A phenylalanine projects from a helix of the target, an antibiotic biosynthesis monooxygenase from Alphaproteobacteria, in a site where helices meet strands and glutamates line the rim. Its partner here is a 65-residue minibinder of two helices. All structures and binding effects described are computed estimates that only experiment could confirm.

Target sequence: MFAITAIIKTKKGHEDRMKKALLNVAQYVSLKEPETVSFYISQDISNPCMFTTYEGFPSEAAMERHSSSAAVEIFFGIAQPILDEEVVLFTSREISANLKQNKIKIFALY

Starting binder: NRRRRRRRIRRLRRKIRKLERKMRELRRKIKRTKSKKERKRLRTKLMHYSYRAQRFQSLLEYVLQ

Folding the sequences together gives this model.
Amino acid sequence: MFAITAIIKTKKGHEDRMKKALLNVAQYVSLKEPETVSFYISQDISNPCMFTTYEGFPSEAAMERHSSSAAVEIFFGIAQPILDEEVVLFTSREISANLKQNKIKIFALY
Amino acid sequence: NRRRRRRRIRRLRRKIRKLERKMRELRRKIKRTKSKKERKRLRTKLMHYSYRAQRFQSLLEYVLQ
Repeated sequence: MFAITAIIKTKKGHEDRMKKALLNVAQYVSLKEPETVSFYISQDISNPCMFTTYEGFPSEAAMERHSSSAAVEIFFGIAQPILDEEVVLFTSREISANLKQNKIKIFALY
Repeated sequence: NRRRRRRRIRRLRRKIRKLERKMRELRRKIKRTKSKKERKRLRTKLMHYSYRAQRFQSLLEYVLQ
């Protein structure tokens, strides 16, 4: 299982535009990438210009398909002029996942 | 195993070289392009190729360990 972590900083005043651009990628993933395991977006509570994503994939191939998608290209078209600094990116193997409260298991008991 | 590892390394290197060639071509084109709109479009493509290349480079470094 592979993950992409992105740390994204916007220029001041462009926070809502960046948020919307990231949410558009999340919507695309939800509708068109059933293979993508997770797609989390966070905005820092103390610095609203700072965003973090965590994107989980079952394989290198799934990660490549997402990374090369038109949705990601469109995102960069919106993000490129409003970035305050270069995006910090990590490509990782997921070494632990712990879901303490699994709502799917709770519903299955009923 | 070792054969699978070698094939994976060759594959990743090919993908990285292809993306790097496209990036070099884009950088040259950006230098020559005077249109502000076209320059923005080309910078977007360059950023996208760089993002993809970084992913393959990270995978290659992992496999080479």

The binder's second helix runs from that phenylalanine, target Phe76, to target Arg93, while its first helix offers basic side chains to target Glu60 and Glu64. Every replacement is made in the binder, and each mutant is compared with its parent, the best design up to that point.

## Mutant 1: positions 51 and 59

The effect of Tyr51→Leu/Leu59→Val on binding is predicted to be negative. In the parent's second helix, Tyr51 lies against target Ser67, Val72, Phe76 and Leu89, and Leu59 against target Phe2, Glu60 and Met63. Both replacements shrink the side chain and may leave these surfaces poorly covered, but the mutant has no reliable modelled placement in which to check. The parent stays.

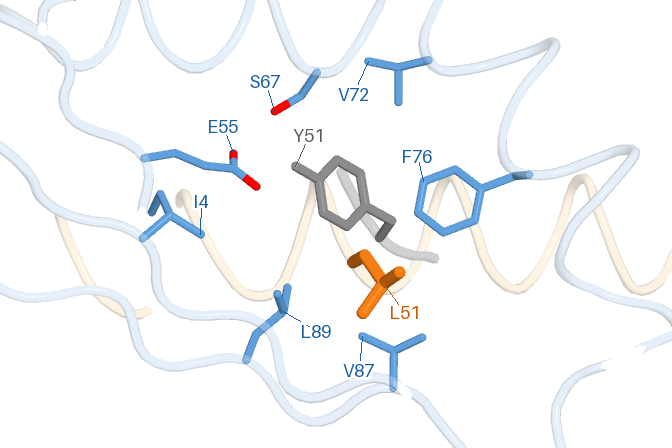
Tyr51→Leu near target Ser67, Val72, Phe76 and Leu89, with the old side chain gray, the new one orange and target residues blue. These views use one predicted model apiece and draw its polar contacts as dashes; the description keeps to bonds found in a majority of the models.

## Mutant 2: positions 47 and 55

The Met47→Ala/Arg55→Ile variant probably binds the target far better, according to the prediction. Ala47 keeps the methionine's contacts with target Phe76 and Gln80, giving up Leu83. Two turns along the helix, Ile55 touches target Ile4, as the arginine did, and adds Met63. A hydrocarbon plausibly suits this nonpolar patch better than a charged group, and alanine may let the helix settle more easily, though their shares cannot be separated. This mutant becomes the parent.

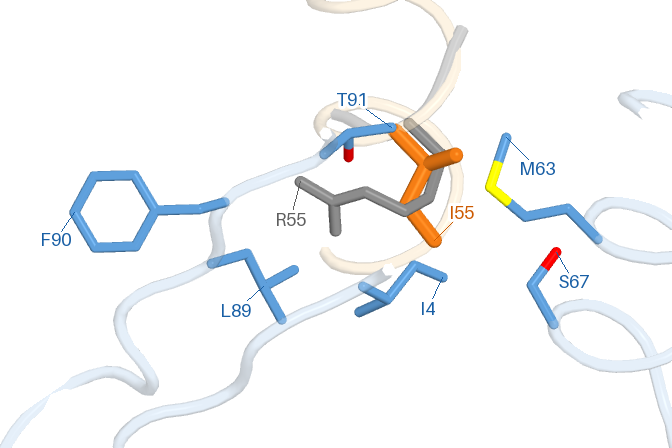
Arg55→Ile among target Ile4, Met63, Ser67 and Leu89.

## Mutant 3: positions 47 and 48

Given Ala47→Thr/His48→Arg, the variant is expected to fall far short of the parent in binding the target. Thr47 touches the same residues as alanine. Arg48 stays against target Phe76 and gains a salt bridge with Glu73, but loses the histidine's hydrogen bond to the Ser67 backbone and its contact with Ser68. Binder Lys40 also loses a hydrogen bond to the target Gly77 backbone, and Ile55 parts from target Met63. An exposed ion pair seems a poor exchange for a closely fitted ring, and the pair is discarded.

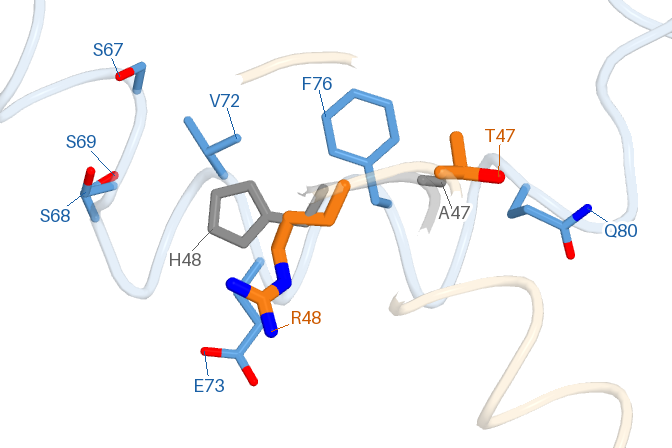
Ala47→Thr/His48→Arg beside target Ser67, Ser68, Glu73, Phe76 and Gln80.

## Mutant 4: positions 12 and 62

The computed effect of Leu12→Asp/Tyr62→Val on binding is negative. Leu12, on the first helix, only grazes target Glu60, and aspartate brings a like charge close to it. Tyr62 rests on target Arg93 and hydrogen-bonds to it, whereas valine hardly reaches it. The Lys40 hydrogen bond goes too, and small packing gains by binder His48 and Leu59 evidently do not compensate. Either replacement could be responsible, and neither is kept.

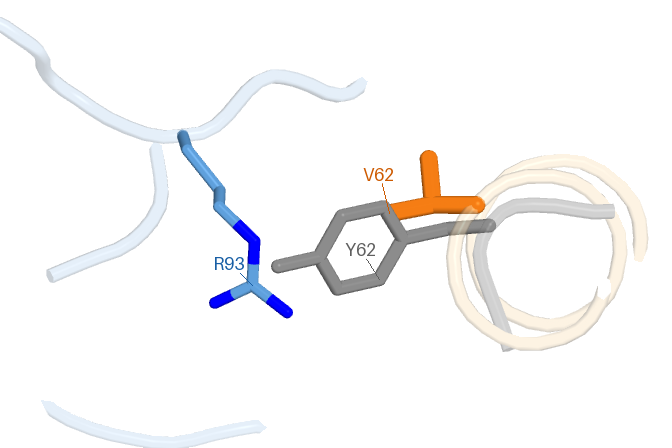
Tyr62→Val opposite target Arg93.

## Mutant 5: positions 47 and 62

The Ala47→Thr/Tyr62→Leu variant is predicted to bind the target worse. Threonine preserves the contacts with target Phe76 and Gln80, although its branched side chain is less suited to a helix. Leu62 merely brushes target Phe2 and Arg93, and the Lys40 hydrogen bond is again absent. Like valine, leucine has no polar group to offer the arginine, which may explain part of the loss. The parent is retained.

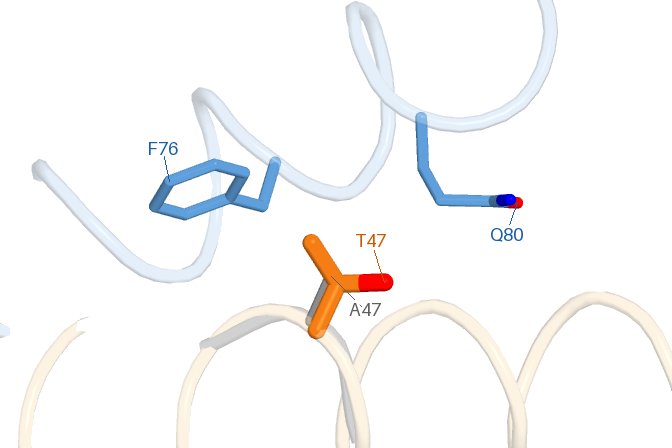
Ala47→Thr beside target Phe76 and Gln80.

## Mutant 6: positions 12 and 52

Given Leu12→Ile/Arg52→Lys, the variant is expected to roughly equal the parent in binding. Both replacements are conservative: Ile12 remains at the fringe of target Glu60, and Lys52 lies along target Ser67 and Ser68 as arginine does. Binder Ser50 gains a hydrogen bond to target Glu86 and Tyr62 reaches target Phe2, without evident benefit. The parent stands.

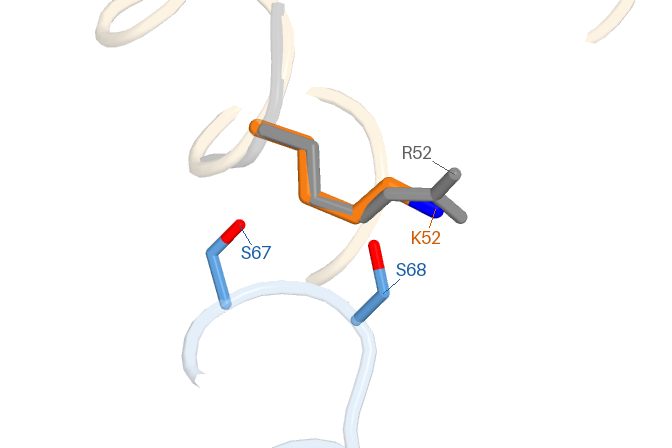
Arg52→Lys alongside target Ser67 and Ser68.

## Mutant 7: positions 12 and 48

The effect of Leu12→Ala/His48→Met on binding is modelled as strongly negative. Ala12 gives up only a marginal contact. Met48, however, keeps just target Glu73, losing Ser68, Phe76 and the hydrogen bond to the Ser67 backbone. Binder Arg52 picks up a bond to that backbone, but the Lys40 hydrogen bond, the Ile55 contact with target Met63 and a salt bridge from binder Arg11 to target Glu60 all disappear. Taken with the arginine mutant, this suggests that the histidine ring helps seat the whole binder. The mutant is dropped.

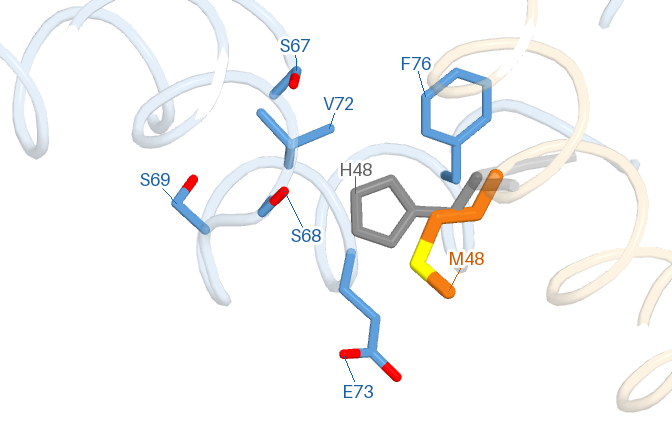
His48→Met near target Ser67, Ser68, Glu73 and Phe76.

## Mutant 8: positions 52 and 56

The Arg52→Thr/Phe56→Leu variant probably binds about as well as the parent, by computation. Thr52 trades packing along target Ser67 and Ser68 for a hydrogen bond to the Ser67 backbone. Leu56 leans on target Glu64 just as phenylalanine does, so an aromatic ring appears unnecessary there. Extra contacts from binder His48 and Tyr62 bring no clear advantage, and the parent is unchanged.

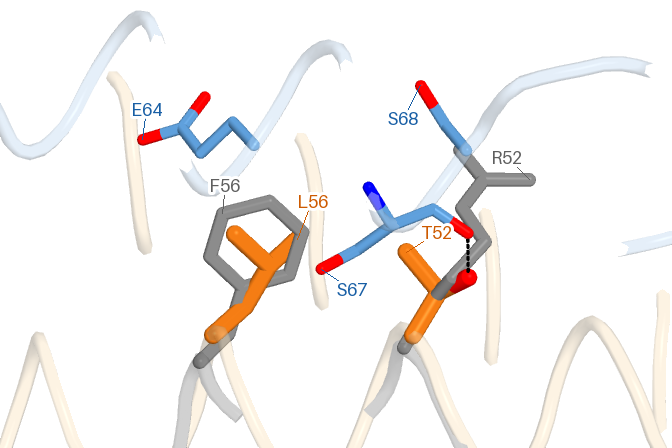
Arg52→Thr/Phe56→Leu facing target Glu64, Ser67 and Ser68.

## Mutant 9: positions 12 and 62

Given Leu12→Tyr/Tyr62→Asp, the variant is expected to surpass the parent in binding the target. Tyr12 spans the gap to target Glu60, resting on it and forming a hydrogen bond. Asp62 replaces the tyrosine's contacts with a salt bridge to target Arg93, supplying the polar partner that valine and leucine could not. Binder His48 adds target Val72, while Arg8 leaves target Glu60 and comes near the like charge of Arg93. Both new side chains complement a charged neighbour, and either or both may account for the gain. This mutant is the new parent.

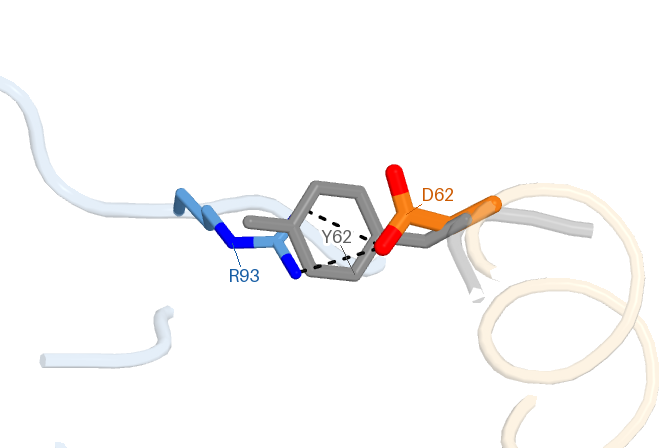
Tyr62→Asp opposite target Arg93.

## Mutant 10: positions 51 and 52

The predicted effect of Tyr51→Glu/Arg52→Lys on binding is strongly negative. No dependable bound arrangement emerges, so the new contacts are unknown. Lys52 was tolerated earlier, which points to position 51. A carboxylate facing target Val72, Phe76 and Leu89 would have to shed water with little in return. The parent stays.

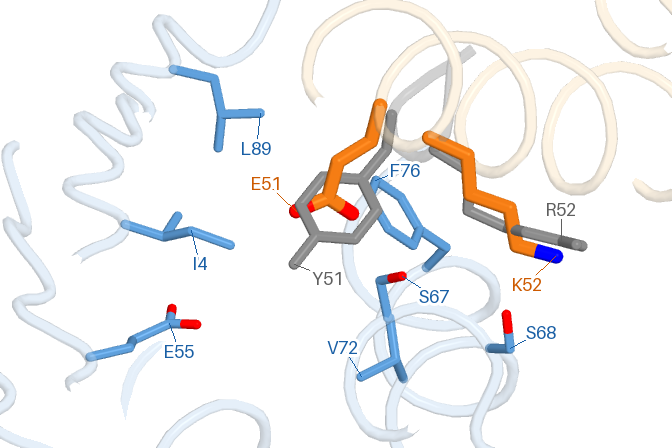
Tyr51→Glu/Arg52→Lys near target Ser67, Ser68, Val72, Phe76 and Leu89.

## Mutant 11: positions 11 and 20

The Arg11→Tyr/Glu20→Lys variant is computed to bind the target about equally well. On the first helix, position 11 exchanges a salt bridge with target Glu60 for a hydrogen bond to Glu64, apparently an even trade. Position 20 makes no lasting contact with either charge. Neither replacement is carried forward.

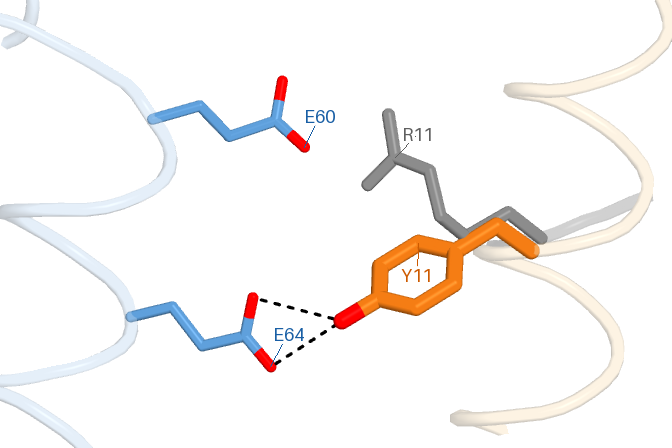
Arg11→Tyr near target Glu60 and Glu64.

## Mutant 12: positions 1 and 38

Given Asn1→Ser/Glu38→Ala, the variant is expected to match the parent closely in binding. Position 1 is at the binder's tip and position 38 early in its second helix. Neither engages the target steadily before or after, and the parent is kept.

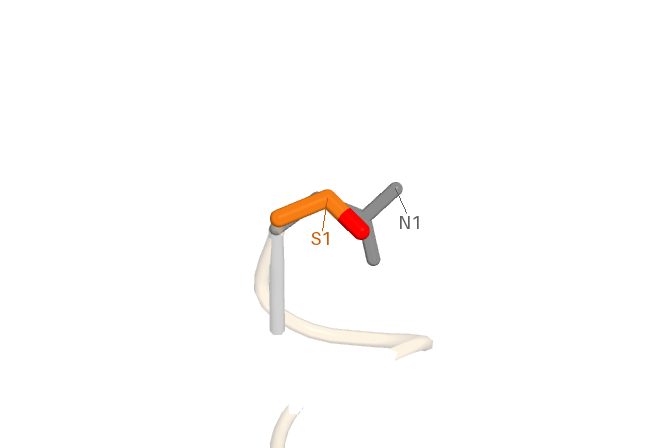
Asn1→Ser, with no target residue close enough to be drawn.

## Mutant 13: positions 15 and 56

The effect of Lys15→Asp/Phe56→Leu on binding is predicted to be neutral. Leu56 again holds its contact with target Glu64, but Asp15 turns a salt bridge with that glutamate into a meeting of like charges. Binder Tyr12 leaves target Glu60 and Asp62 drifts near it, while Arg8 swings away from target Arg93 to pair with Glu60 again. The rim seems able to absorb a charge reversal by changing partners, and Tyr12's contacts look dispensable in this setting. The parent remains.

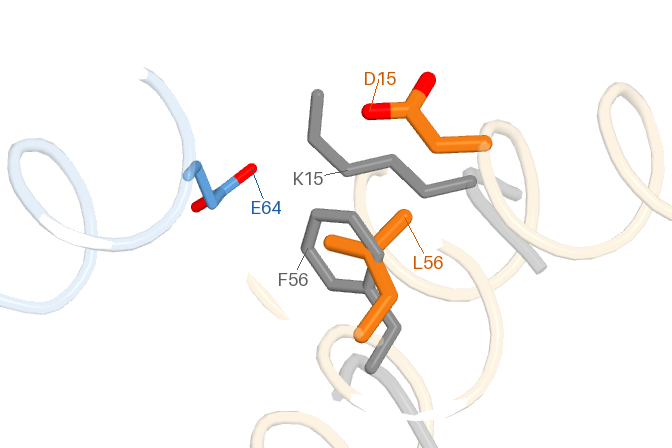
Lys15→Asp/Phe56→Leu around target Glu64.

## Mutant 14: positions 43 and 51

The Arg43→Trp/Tyr51→Trp variant probably binds far worse, as modelled. Position 43 loses only a glancing contact with target Gln80. Trp51 keeps target Phe76 and Leu89 but leaves Ser67 and Val72 for Ile4, Ala6 and Val87. Added nonpolar contacts do not in themselves explain a loss; perhaps the larger ring fits only by abandoning the tyrosine's position. The mutant is set aside.

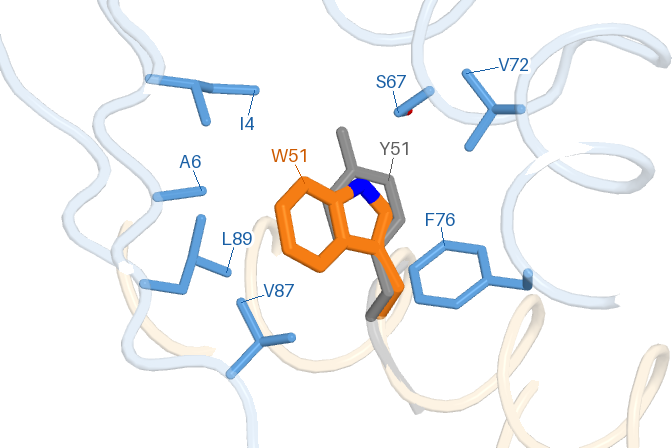
Tyr51→Trp among target Ile4, Ala6, Val72, Phe76, Val87 and Leu89.

## Mutant 15: positions 47 and 55

Given Ala47→Val/Ile55→Pro, the variant is expected to fall short of the parent in binding. Val47 touches target Phe76 as alanine does. Pro55 keeps target Met63 but swaps Ile4 for Thr91; binder Gln54 gains a hydrogen bond to Thr91, and Leu59 loses Met63. Proline lacks the backbone NH that a helix needs and may distort this stretch, and valine is also a poorer helix former than alanine. Both are discarded.

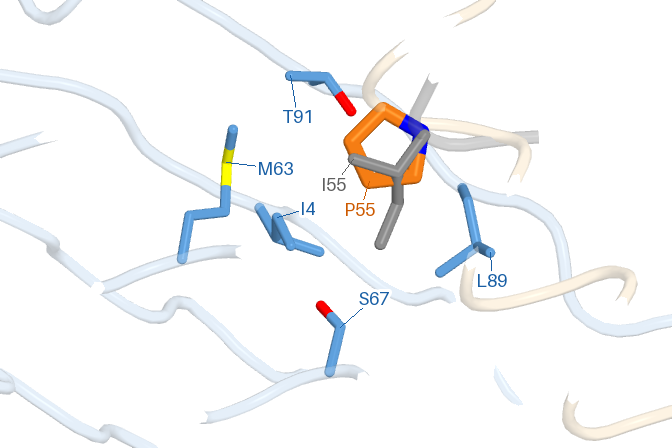
Ile55→Pro near target Ile4, Met63 and Thr91.

## Mutant 16: positions 54 and 59

The computed effect of Gln54→Leu/Leu59→Phe on binding is strongly negative. Leu54 nearly loses the glutamine's contact with target Leu89. Phe59 keeps target Phe2, Glu60 and Met63 and adds Thr91, and binder Arg8 regains target Glu60, yet distant Ala47 comes off target Phe76. These contacts hardly explain so large a loss, though a bulky ring at one end might tilt the helix. The parent holds.

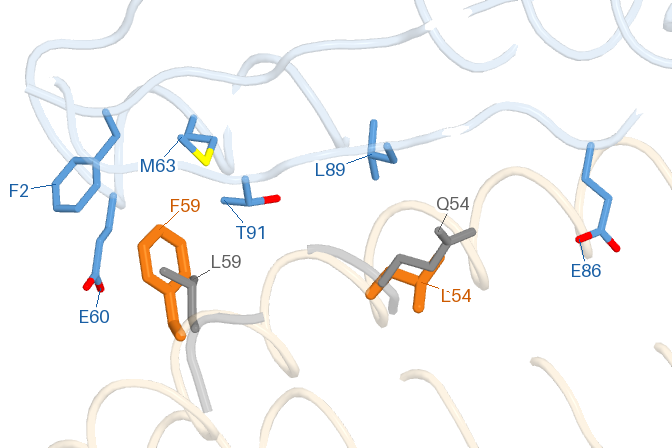
Gln54→Leu/Leu59→Phe against target Phe2, Glu60, Met63, Leu89 and Thr91.

## Mutant 17: positions 52 and 59

The Arg52→Asn/Leu59→His variant is predicted to bind the target worse. Asn52 gives up target Ser68 but hydrogen-bonds to both the side chain and backbone of Ser67. His59 retains target Glu60 and Met63 and loses Phe2. Binder Ile55 slips off target Ile4, and the partners around Glu60 reshuffle. Since position 52 has accepted lysine and threonine, the likelier cause is a polar ring in the leucine's largely nonpolar seat. The parent is retained.

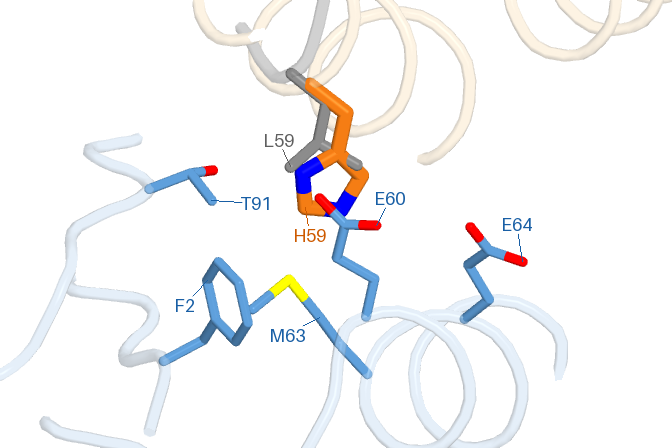
Leu59→His near target Phe2, Glu60 and Met63.

## What the target asks of a binder

The best design is mutant 9, which carries Met47→Ala/Arg55→Ile and Leu12→Tyr/Tyr62→Asp. It has a confidently modelled interface and is predicted to bind far better than the starting binder.

Final binder: NRRRRRRRIRRYRRKIRKLERKMRELRRKIKRTKSKKERKRLRTKLAHYSYRAQIFQSLLEDVLQ

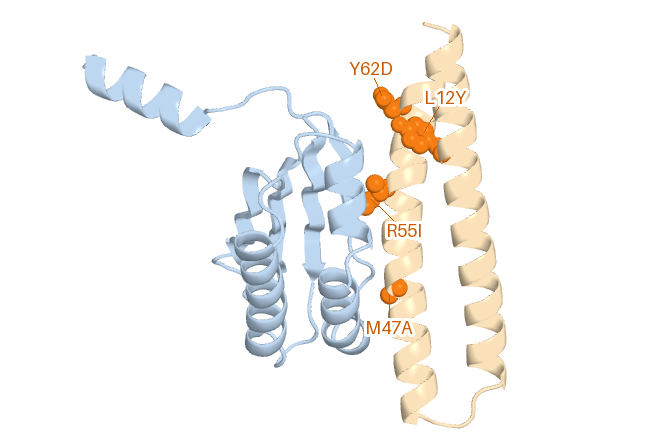
The final complex, with the target pale blue, the binder pale orange and side chains that differ from the start as orange spheres.

The predictions favor an interface carried by one face of the second helix, although every replacement was tested in a pair and single-residue preferences are inferred. They favor histidine at binder position 48, bonded to the target Ser67 backbone, and tyrosine at 51, covering target Val72, Phe76 and Leu89. Medium-sized aliphatic side chains suit the patch formed by target Phe2, Ile4 and Met63, with isoleucine at 55 and leucine at 59, while a small alanine serves at 47, beside target Phe76.

At the edges, they favor a polar partner for target Arg93 at position 62, with aspartate there and tyrosine at 12, facing target Glu60, the best combination tried. Binder positions 11, 15, 52 and 56 allow some variation, as do the noncontacting 1, 20 and 38. The changes to avoid, by these predictions, are displacing His48, resizing or charging Tyr51, putting a smaller residue or a ring at 59, leaving only a hydrocarbon at 62, and introducing proline into the binding helix.